# Changing a minibinder against a sigma-70 region 4 protein

The target was an RNA polymerase sigma-70 region 4 domain-containing protein from Oscillospiraceae, possibly a single domain of it.

Target sequence: MATPENQAKIDWLNRYRKLDKEVDRKCDELSRWRSRATKITPALTGMPGGGVAGDRVQDAVEKIVALEGEINAEIDRLLQVRGEIEKAIEAVPDDTLRTLLELRYIDGLTWEKIAVKLNYSYMHICRLHGKAIQVIECYTKPVL

Starting minibinder: MLTEEDRRFIERVASTIEIARRKGYTSRQIGRMLFEEIASAKNPEVKIEAFKILKKALREMRQ

Here is the predicted structure of the unmutated complex.
């Protein structure tokens, strides 16, 4: 079981993977809204006067615009977070520990895939991960 | 709505990724090459589409 200090480091490192997954979810949602708007838009083009169909088009456009803004802000944040984490990993002197951290926290691989890729047992990966977390220096205070 | 310039930018991102893959660049190297350029795009639609192309390519390379 990780110490509170080590868990805080893990949470800090997980920010990139977590945000990356959130961007994916929002991009999928955006694609669904764009598909809906495409179906509404052709029908509305043939129907002067607006009404309920016009309201649905406006609602879809507003949702698309909101999602685009959110995704754009999150992409900017993702770049910033990636840079912070890469800088912290770069400062770890051991090549193997750096590679492990990059595969996990930047590339987002599962522990199983990392073990296969590095040709290590799961137990050895766990030991290396614990060592990597011990030595990495990063900002660990959560924002309350 | 995407302009012709926007479409060319997106096509350049896709082309750059493919060239880098053929030259043996790693997914991390490709990410570093393109992430900042994509993030600097002013049109939100362009940034999102280019970013989706980059992420798809990086995922495929990790398989």
């Amino acid at each position: 079981m990780a110490t509170p200090e080590n868990q805080a480091k893990i949470d800090w490192l997980n920010r990139y993977r977590k945000l990356d997954k959130e961007v994916d979810r929002k991009c999928d949602e955006l694609s669904r809204w764009r598909s809906r708007a495409t179906k509404i838009t052709p029908a509305l083009t043939g129907m002067p006067g607006g009404g309920v169909a016009g309201d649905r088009v406006q609602d879809a456009v507003e949702k698309i615009v909101a999602l685009e803004g959110e995704i754009n802000a999150e992409i900017d944040r993702l770049l910033q977070v990636r840079g912070e984490i890469e800088k912290a990993i770069e400062a770890v002197p051991d090549d193997t520990l750096r590679t492990l951290l990059e595969l996990r926290y930047i590339d987002g691989l599962t522990w199983e895939k990392i073990a296969v890729k590095l040709n290590y047992s799961y137990m050895h990966i766990c030991r290396l991960h614990g060592k990597a977390i011990q030595v990495i220096e990063c900002y660990t205070k959560p924002v309350l | 709505m995407l302009t012709e310039e926007d479409r060319r930018f997106i096509e350049r991102v896709a082309s750059t990724i493919e060239i880098a893959r053929r030259k043996g660049y790693t997914s991390r190297q490709i990410g570093r090459m393109l992430f900042e350029e994509i993030a600097s795009a002013k049109n939100p639609e362009v940034k999102i589409e280019a970013f989706k192309i980059l992420k798809k390519a990086l995922r495929e390379m990790r398989q």

All structures and effects on binding were computed, not measured.

## 1. R62N

With R62N, the binder was predicted to grip the target better than its parent, the best design so far. Binder Arg62, at the end of helix 3, had formed a salt bridge with target Asp107. Asparagine gave that up but kept the hydrogen bond to the Asp107 backbone and the packing against target Asp107 and Leu109, while binder Arg28 gained packing on target Ile106 and Asp107. A positive charge was apparently unnecessary at position 62. This mutant became the parent.

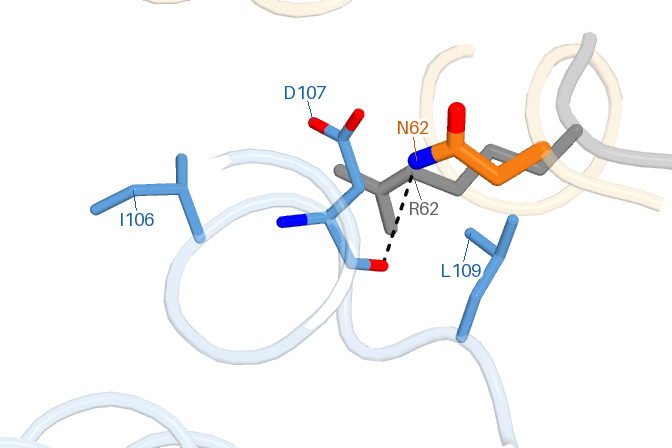
R62N beside target Ile106, Asp107 and Leu109, with the old side chain gray, the new one orange and target residues blue. Throughout, dashed lines are the polar contacts of just the one model drawn; the text counts only contacts that most of the models share.

## 2. S27E, E36V and N62K

Together, S27E, E36V and N62K were likely a large setback for predicted binding. In binder helix 2, Glu27 gained a salt bridge with target Arg82 but brought negative charge close to target Asp107, which serine had only grazed. Val36 lost glutamate's contact with target Leu79, and Lys62 no longer rested on target Leu109. Binder Arg32 also lost its salt bridge with target Glu86. Repulsion and lost packing may both have contributed, and the mutant was discarded.

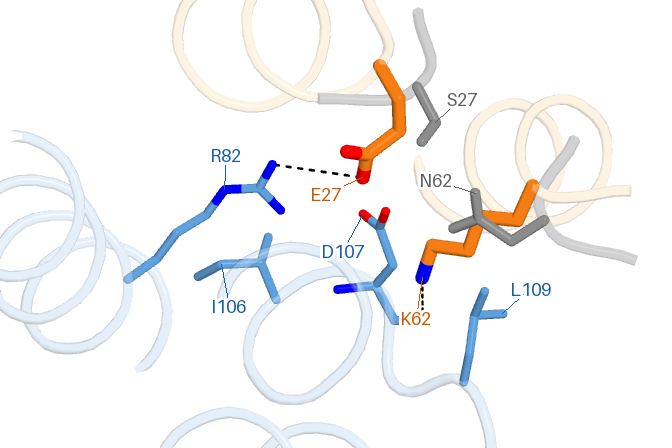
N62K and S27E with target Arg82, Ile106, Asp107 and Leu109.

## 3. R28T and F35L

The computed effect of R28T and F35L on binding was favorable. In binder helix 2, Arg28 had formed salt bridges with target Glu102 and Asp107. The smaller threonine still packed on Glu102, hydrogen-bonded to Asp107 and made a backbone hydrogen bond to target Arg82. Binder Ser27 now hydrogen-bonded to Asp107 too.

Binder Leu35 kept phenylalanine's hydrophobic contacts with target Leu78 and Leu79 but not the one with Arg82. Smaller side chains may have let the helix sit more snugly, although neither change was tested alone. Both were carried forward.

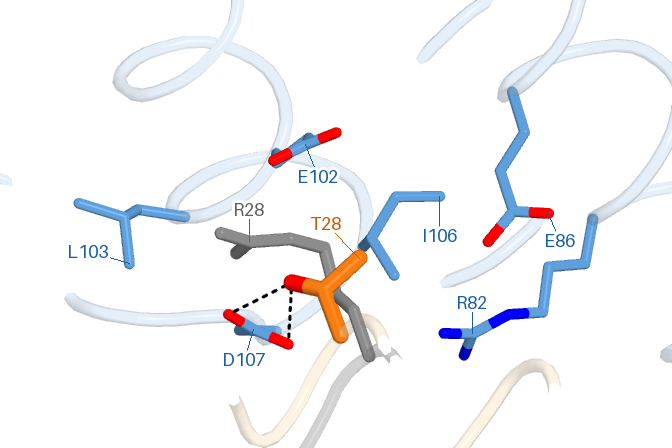
R28T among target Arg82, Glu86, Glu102, Ile106 and Asp107.

## 4. N62L

With N62L, the modelled grip was about the same. In the new parent, binder Asn62 packed only on target Leu109. Leucine added packing on target Asp107 without evident benefit, suggesting that this end of helix 3 accepted a medium-sized neutral side chain, polar or not. Asparagine was retained.

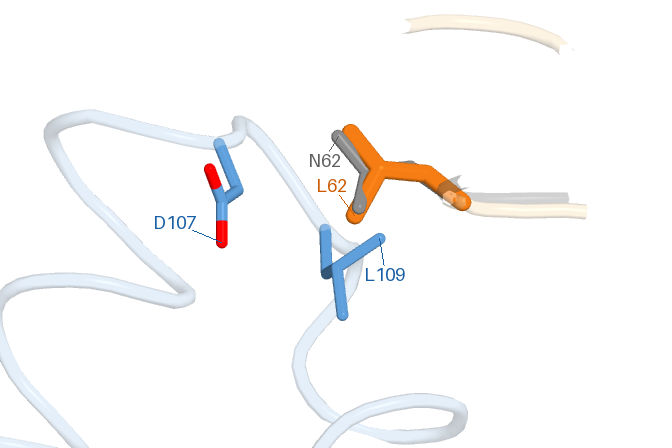
N62L next to target Asp107 and Leu109.

## 5. R32N, E45D and I48M

R32N, E45D and I48M were predicted to be a setback. Binder Asn32 traded arginine's salt bridge with target Glu86 for hydrogen bonds to target Arg82 and Glu86. In binder helix 3, Glu45 had only brushed target Arg34, whereas Asp45 lay near the like-charged target Glu68. Met48 reproduced isoleucine's packing on target Leu30, Glu68 and Ile71. Poorer charge pairing was a plausible cause, though a cost from the more flexible methionine could not be excluded. The parent stayed.

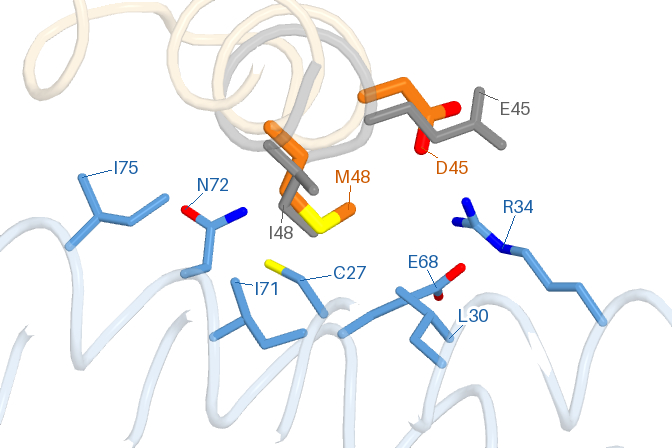
I48M and E45D with target Leu30, Arg34, Glu68 and Ile71.

## 6. L35F and K47R

The predicted effect of L35F and K47R was unfavorable. The restored binder Phe35 reached target Tyr16 and Arg82 as well as Leu78 and Leu79. In helix 3, binder Arg47 preserved lysine's hydrogen bonding to target Asn72 and salt bridge with target Asp76 but lost its packing on target Ile75. Binder Lys55 also stopped packing on target Asp20. The broader aromatic contact did not make a better design in this pairing, and neither change was kept.

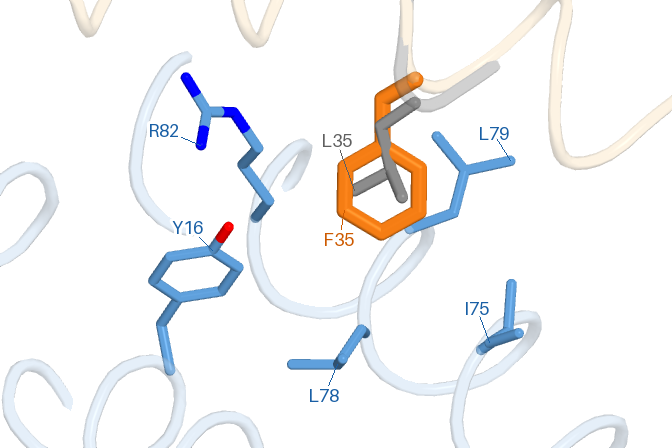
L35F with target Tyr16, Leu78, Leu79 and Arg82.

## 7. I19E

With I19E, the binder was expected to hold the target about as well as before. Position 19 lay in binder helix 1, where neither isoleucine nor glutamate made lasting contact with the target. That probably explained why so large a shift in chemistry mattered so little. Ile19 remained.

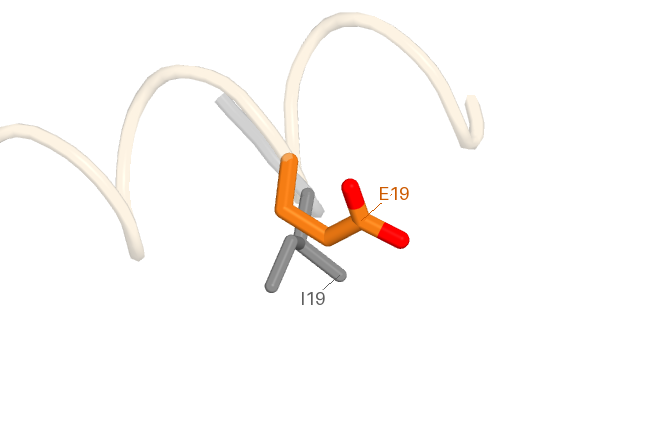
I19E, with no target residue near enough to be drawn.

## 8. K52L

K52L was likely a wash for predicted binding. Binder Lys52, in helix 3, had hydrogen-bonded to target Ser31, and leucine packed against target Cys27 instead. A polar contact seemed to have been exchanged for a nonpolar one of similar worth. The parent was unchanged.

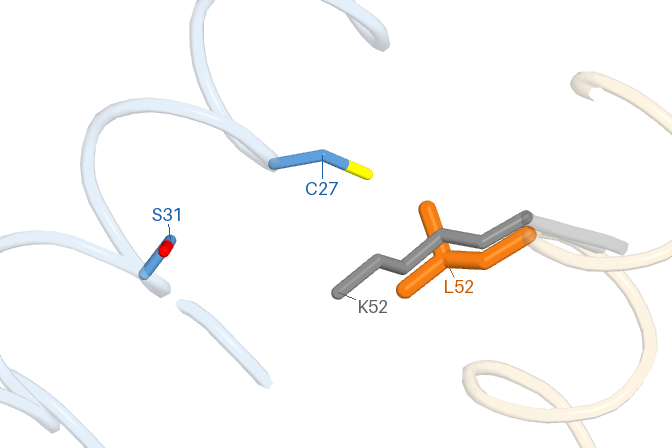
K52L beside target Cys27 and Ser31.

## 9. P44A and N62Y

The modelled effect of P44A and N62Y on binding was unfavorable. At the start of binder helix 3, Ala44 still touched target Asn72 but lacked the backbone hydrogen bond seen with proline. At the other end, Tyr62 kept the contact with target Leu109 and added packing and a hydrogen bond to target Asp107. Binder Glu49 gained a salt bridge with target Arg34, while Lys55 lost packing on target Asp20. These mixed contacts did not clearly explain the decline, and the mutant was dropped.

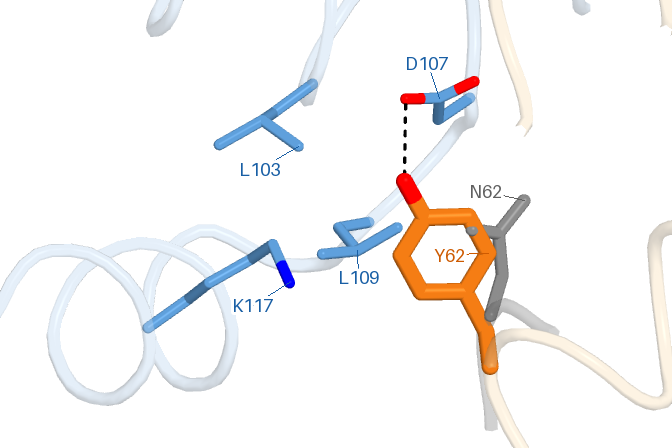
N62Y with target Leu103, Asp107, Leu109 and Lys117.

## 10. A39R

With A39R, the binder was predicted to grip the target worse. Binder Ala39, in helix 2, had lightly touched target Ile75, Asp76 and Leu79. Arginine packed only on Leu79 and formed no salt bridge with Asp76, while binder Leu35 lost contact with target Leu78. The long, charged side chain probably fitted poorly against this largely nonpolar patch, a cost that a new salt bridge from binder Glu49 to target Arg34 did not offset. Alanine stayed.

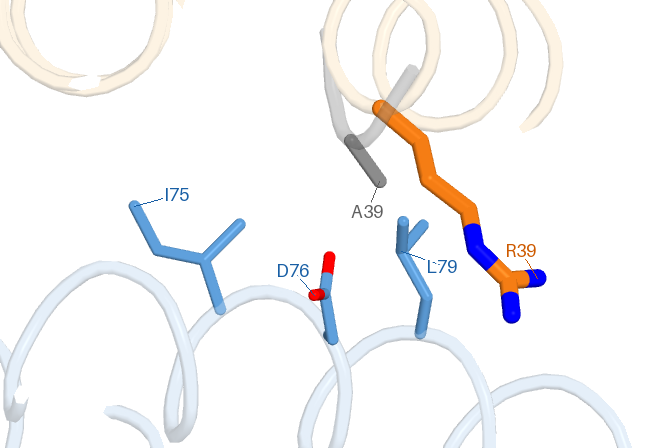
A39R facing target Ile75, Asp76 and Leu79.

## 11. P44Q

P44Q was computed to be a wash. Like proline, binder Gln44 packed on target Asn72 and made a backbone hydrogen bond to it. The proline ring was therefore probably dispensable for this contact, but the change offered no advantage and was not kept.

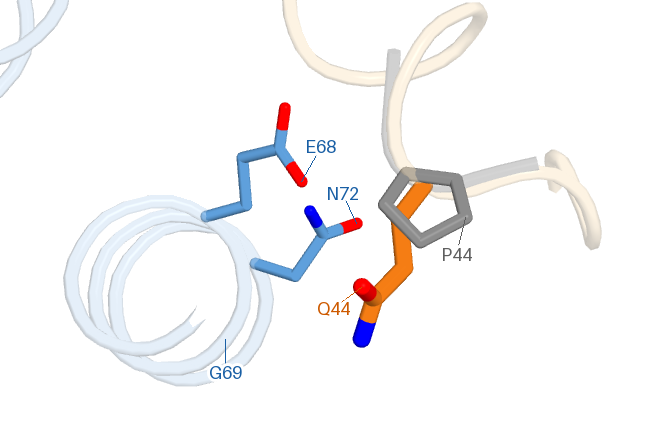
P44Q near target Glu68, Gly69 and Asn72.

## 12. L35K and P44F

The predicted effect of L35K and P44F was strongly unfavorable. Binder Lys35 lost target Leu78 and lay against target Leu79 and Gln80. Binder Phe44 left target Asn72 for Leu30, Glu68 and Ile71, the patch that binder Ile48 had occupied, and Ile48 lost its contacts with Leu30 and Glu68. The ring appeared to compete with an existing hydrophobic anchor, while lysine brought charge to another. Both changes were discarded.

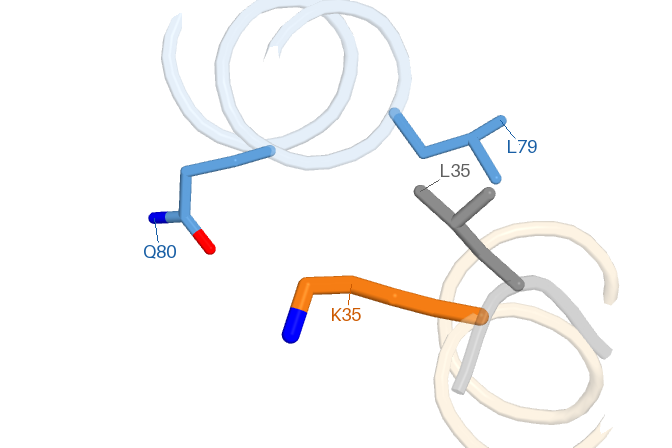
L35K with target Leu79 and Gln80, the old binder laid onto the new pose.

## 13. P44K, K47E and F51V

With P44K, K47E and F51V, the modelled grip was far worse. All three changes lay in binder helix 3. Lys44 lost the backbone hydrogen bond to target Asn72, and Glu47 replaced the salt bridge to target Asp76 with a like-charge encounter. Phe51 had spanned target Val23, Ile75 and Leu78, but valine reached only Ile75. Repulsion and an underfilled hydrophobic site were both reasonable explanations, though their shares could not be separated. The parent stayed.

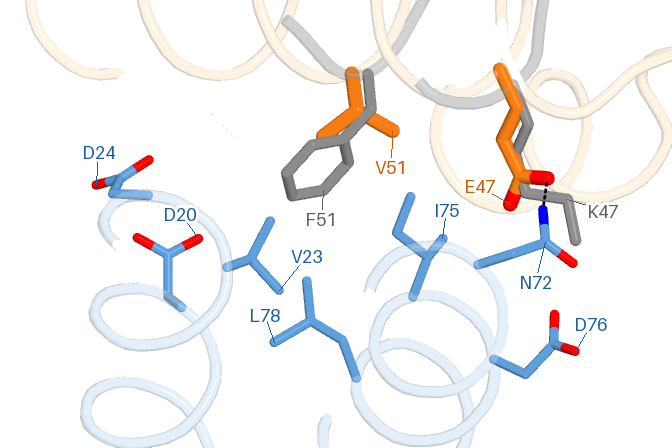
K47E and F51V with target Val23, Asn72, Ile75, Asp76 and Leu78.

## 14. R32I, L35N and E36P

R32I, L35N and E36P were expected to be a large setback. Binder Ile32 touched target Glu86 and Lys87 but could not form arginine's salt bridge. Asn35 gave up target Leu78 and hydrogen-bonded to target Arg82 and Glu86, while Pro36 lost contact with target Leu79. The binder shifted on the target, and its Ser27 and Thr28 lost their hydrogen bonds to target Asp107. Proline, lacking a backbone NH, may also have strained helix 2. None of the changes was kept.

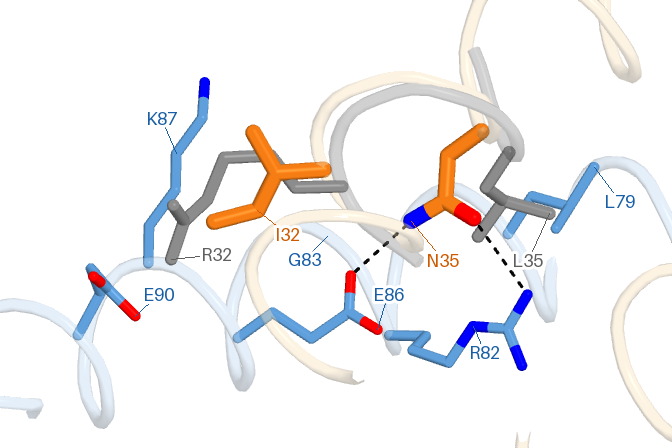
L35N and R32I with target Leu79, Arg82, Glu86 and Lys87, the old binder laid onto the new pose.

## 15. L35K, E36K and K47R

The computed effect of L35K, E36K and K47R was strongly unfavorable. Binder Lys35 again lost target Leu78, Lys36 failed to keep glutamate's contact with target Leu79, and Arg47 again lost packing on target Ile75. Binder Arg32 gained a salt bridge with target Glu90, but this apparently could not compensate for thinner coverage of the hydrophobic surface. The mutant was set aside.

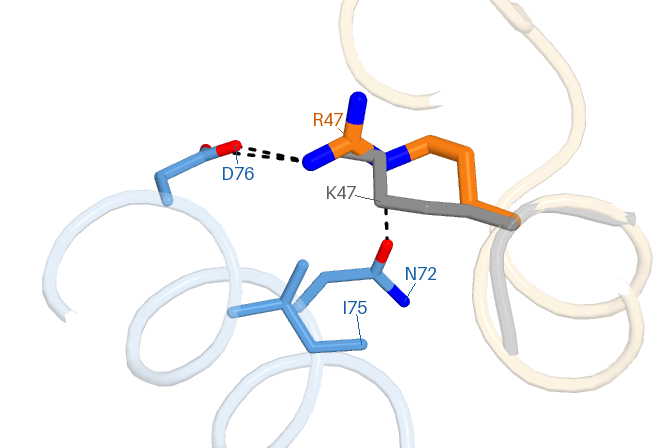
K47R beside target Asn72, Ile75 and Asp76.

## 16. E36D and I48A

With E36D and I48A, the binder was predicted to grip the target far worse. Both changes shortened a side chain. Binder Asp36 only grazed target Leu79, and Ala48 retained target Ile71 but lost Leu30 and Glu68. Nearby, binder Pro44 lost its backbone hydrogen bond to target Asn72. A gap left by isoleucine was a plausible cause, although that change was not isolated. The parent was retained.

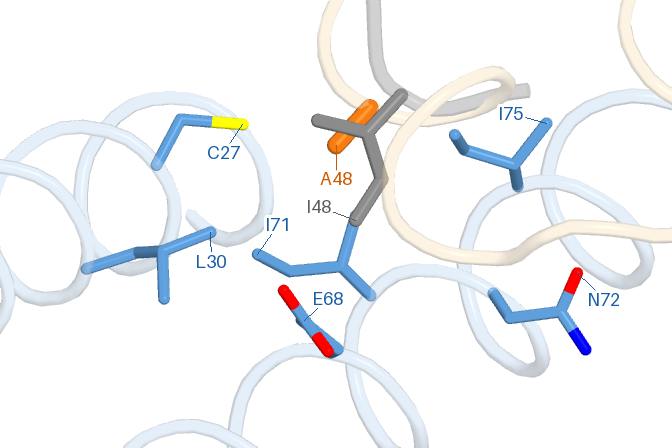
I48A with target Leu30, Glu68 and Ile71.

## 17. T28S and K55V

T28S and K55V were likely a setback for predicted binding. Binder Ser28 still hydrogen-bonded, through its backbone, to target Arg82 and Asp107, but lacked threonine's methyl group and its packing on target Glu102. In helix 3, binder Lys55 had formed salt bridges with target Asp20 and Asp24, whereas valine merely brushed Asp20. Leaving that acidic patch without its lysine probably contributed. Neither change was kept.

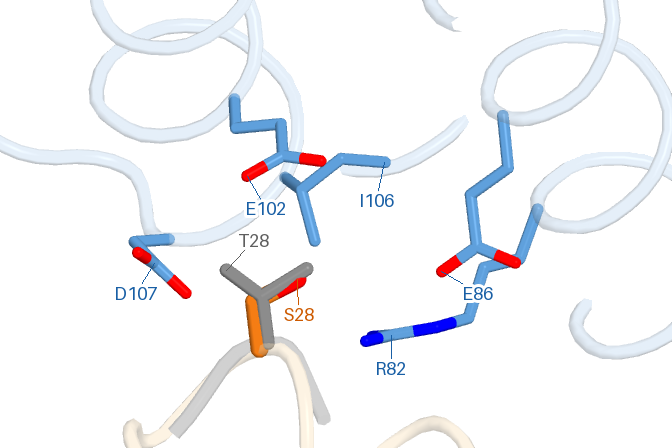
T28S with target Arg82, Glu102 and Asp107.

## 18. E36R, I38V and A39V

The modelled effect of E36R, I38V and A39V on binding was favorable. In binder helix 2, Arg36 touched target Leu79 more lightly than glutamate had, and Val38 just reached target Ile75, with which isoleucine had made no lasting contact. Val39 turned alanine's glancing contacts with target Ile75, Asp76 and Leu79 into firm packing. A compact branched side chain seemed to suit the site where arginine had fared poorly, but the credit could not go to A39V alone. All three changes entered the parent.

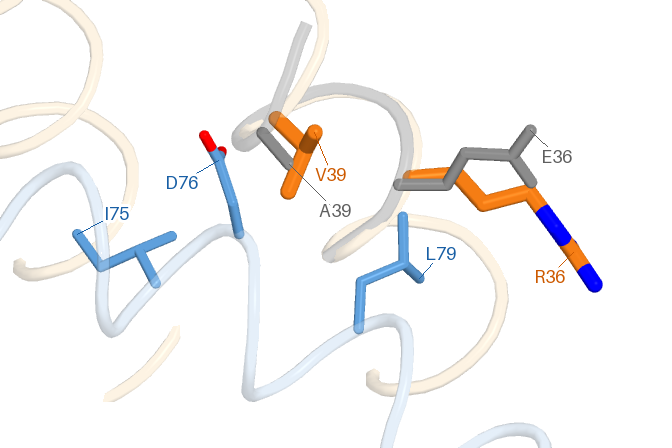
A39V and E36R with target Ile75, Asp76 and Leu79.

## 19. V38F

With V38F, the predicted grip was far worse. Binder Phe38 lost valine's slight contact with target Ile75 and made no lasting one of its own. Its neighbors suffered too: binder Leu35 lost target Leu78, and Val39 lost target Asp76. The bulky ring may have disturbed the binder's own packing and so altered how helix 2 met the target. Valine was retained.

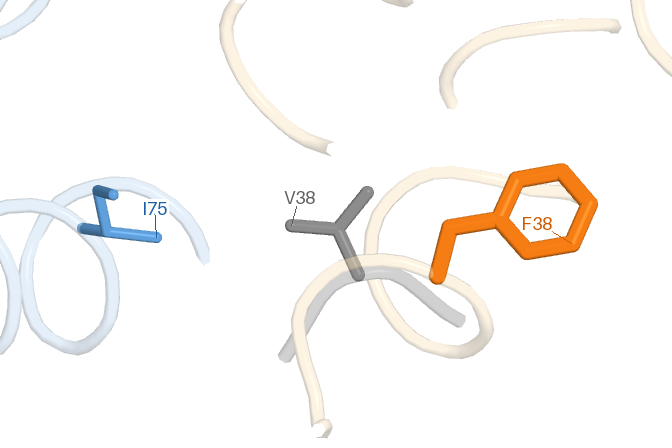
V38F near target Ile75.

## The final design and what the target favored

The best design was mutant 18, carrying R28T, F35L, E36R, I38V, A39V and R62N. It was predicted to bind far better than the starting design, with a confidently modelled interface.

Final sequence: MLTEEDRRFIERVASTIEIARRKGYTSTQIGRMLLREVVSAKNPEVKIEAFKILKKALREMNQ

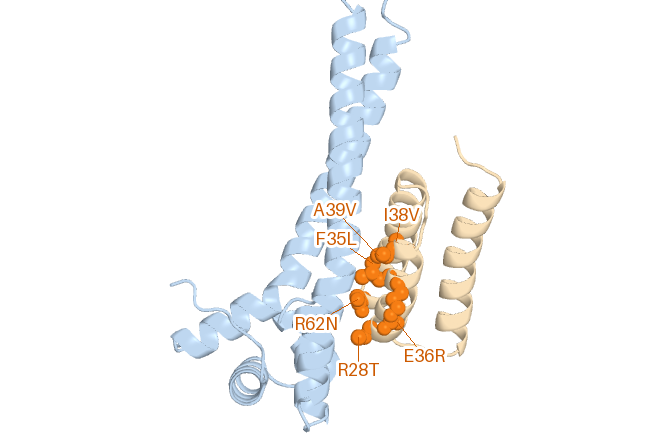
The final complex, with the target pale blue, the binder pale orange and side chains that differ from the start shown as orange spheres.

The predictions favored hydrophobic side chains of fitting size on binder helices 2 and 3: Leu35 on target Leu78 and Leu79; Val39 on target Ile75, Asp76 and Leu79; Ile48 on target Leu30, Glu68 and Ile71; and Phe51 on target Val23, Ile75 and Leu78.

Around this core, they favored positive charges facing acidic residues, with binder Arg32 at target Glu86, Lys47 at Asp76 and Lys55 at Asp20 and Asp24. Binder Arg59 also paired with target Asp24 but was never varied. Target Asp107 was well served by the small hydroxyl side chains of binder Ser27 and Thr28. Binder positions 19, 44, 52 and 62 each tolerated a substitution.

The predictions disfavored arginine at binder position 39 and phenylalanine at 38, each tested alone. On the weaker evidence of combined changes, they also argued against polar or charged residues at 35, proline at 36, a large ring at 44, small side chains at 48 or 51, and acidic residues facing target Glu68, Asp76 or Asp107.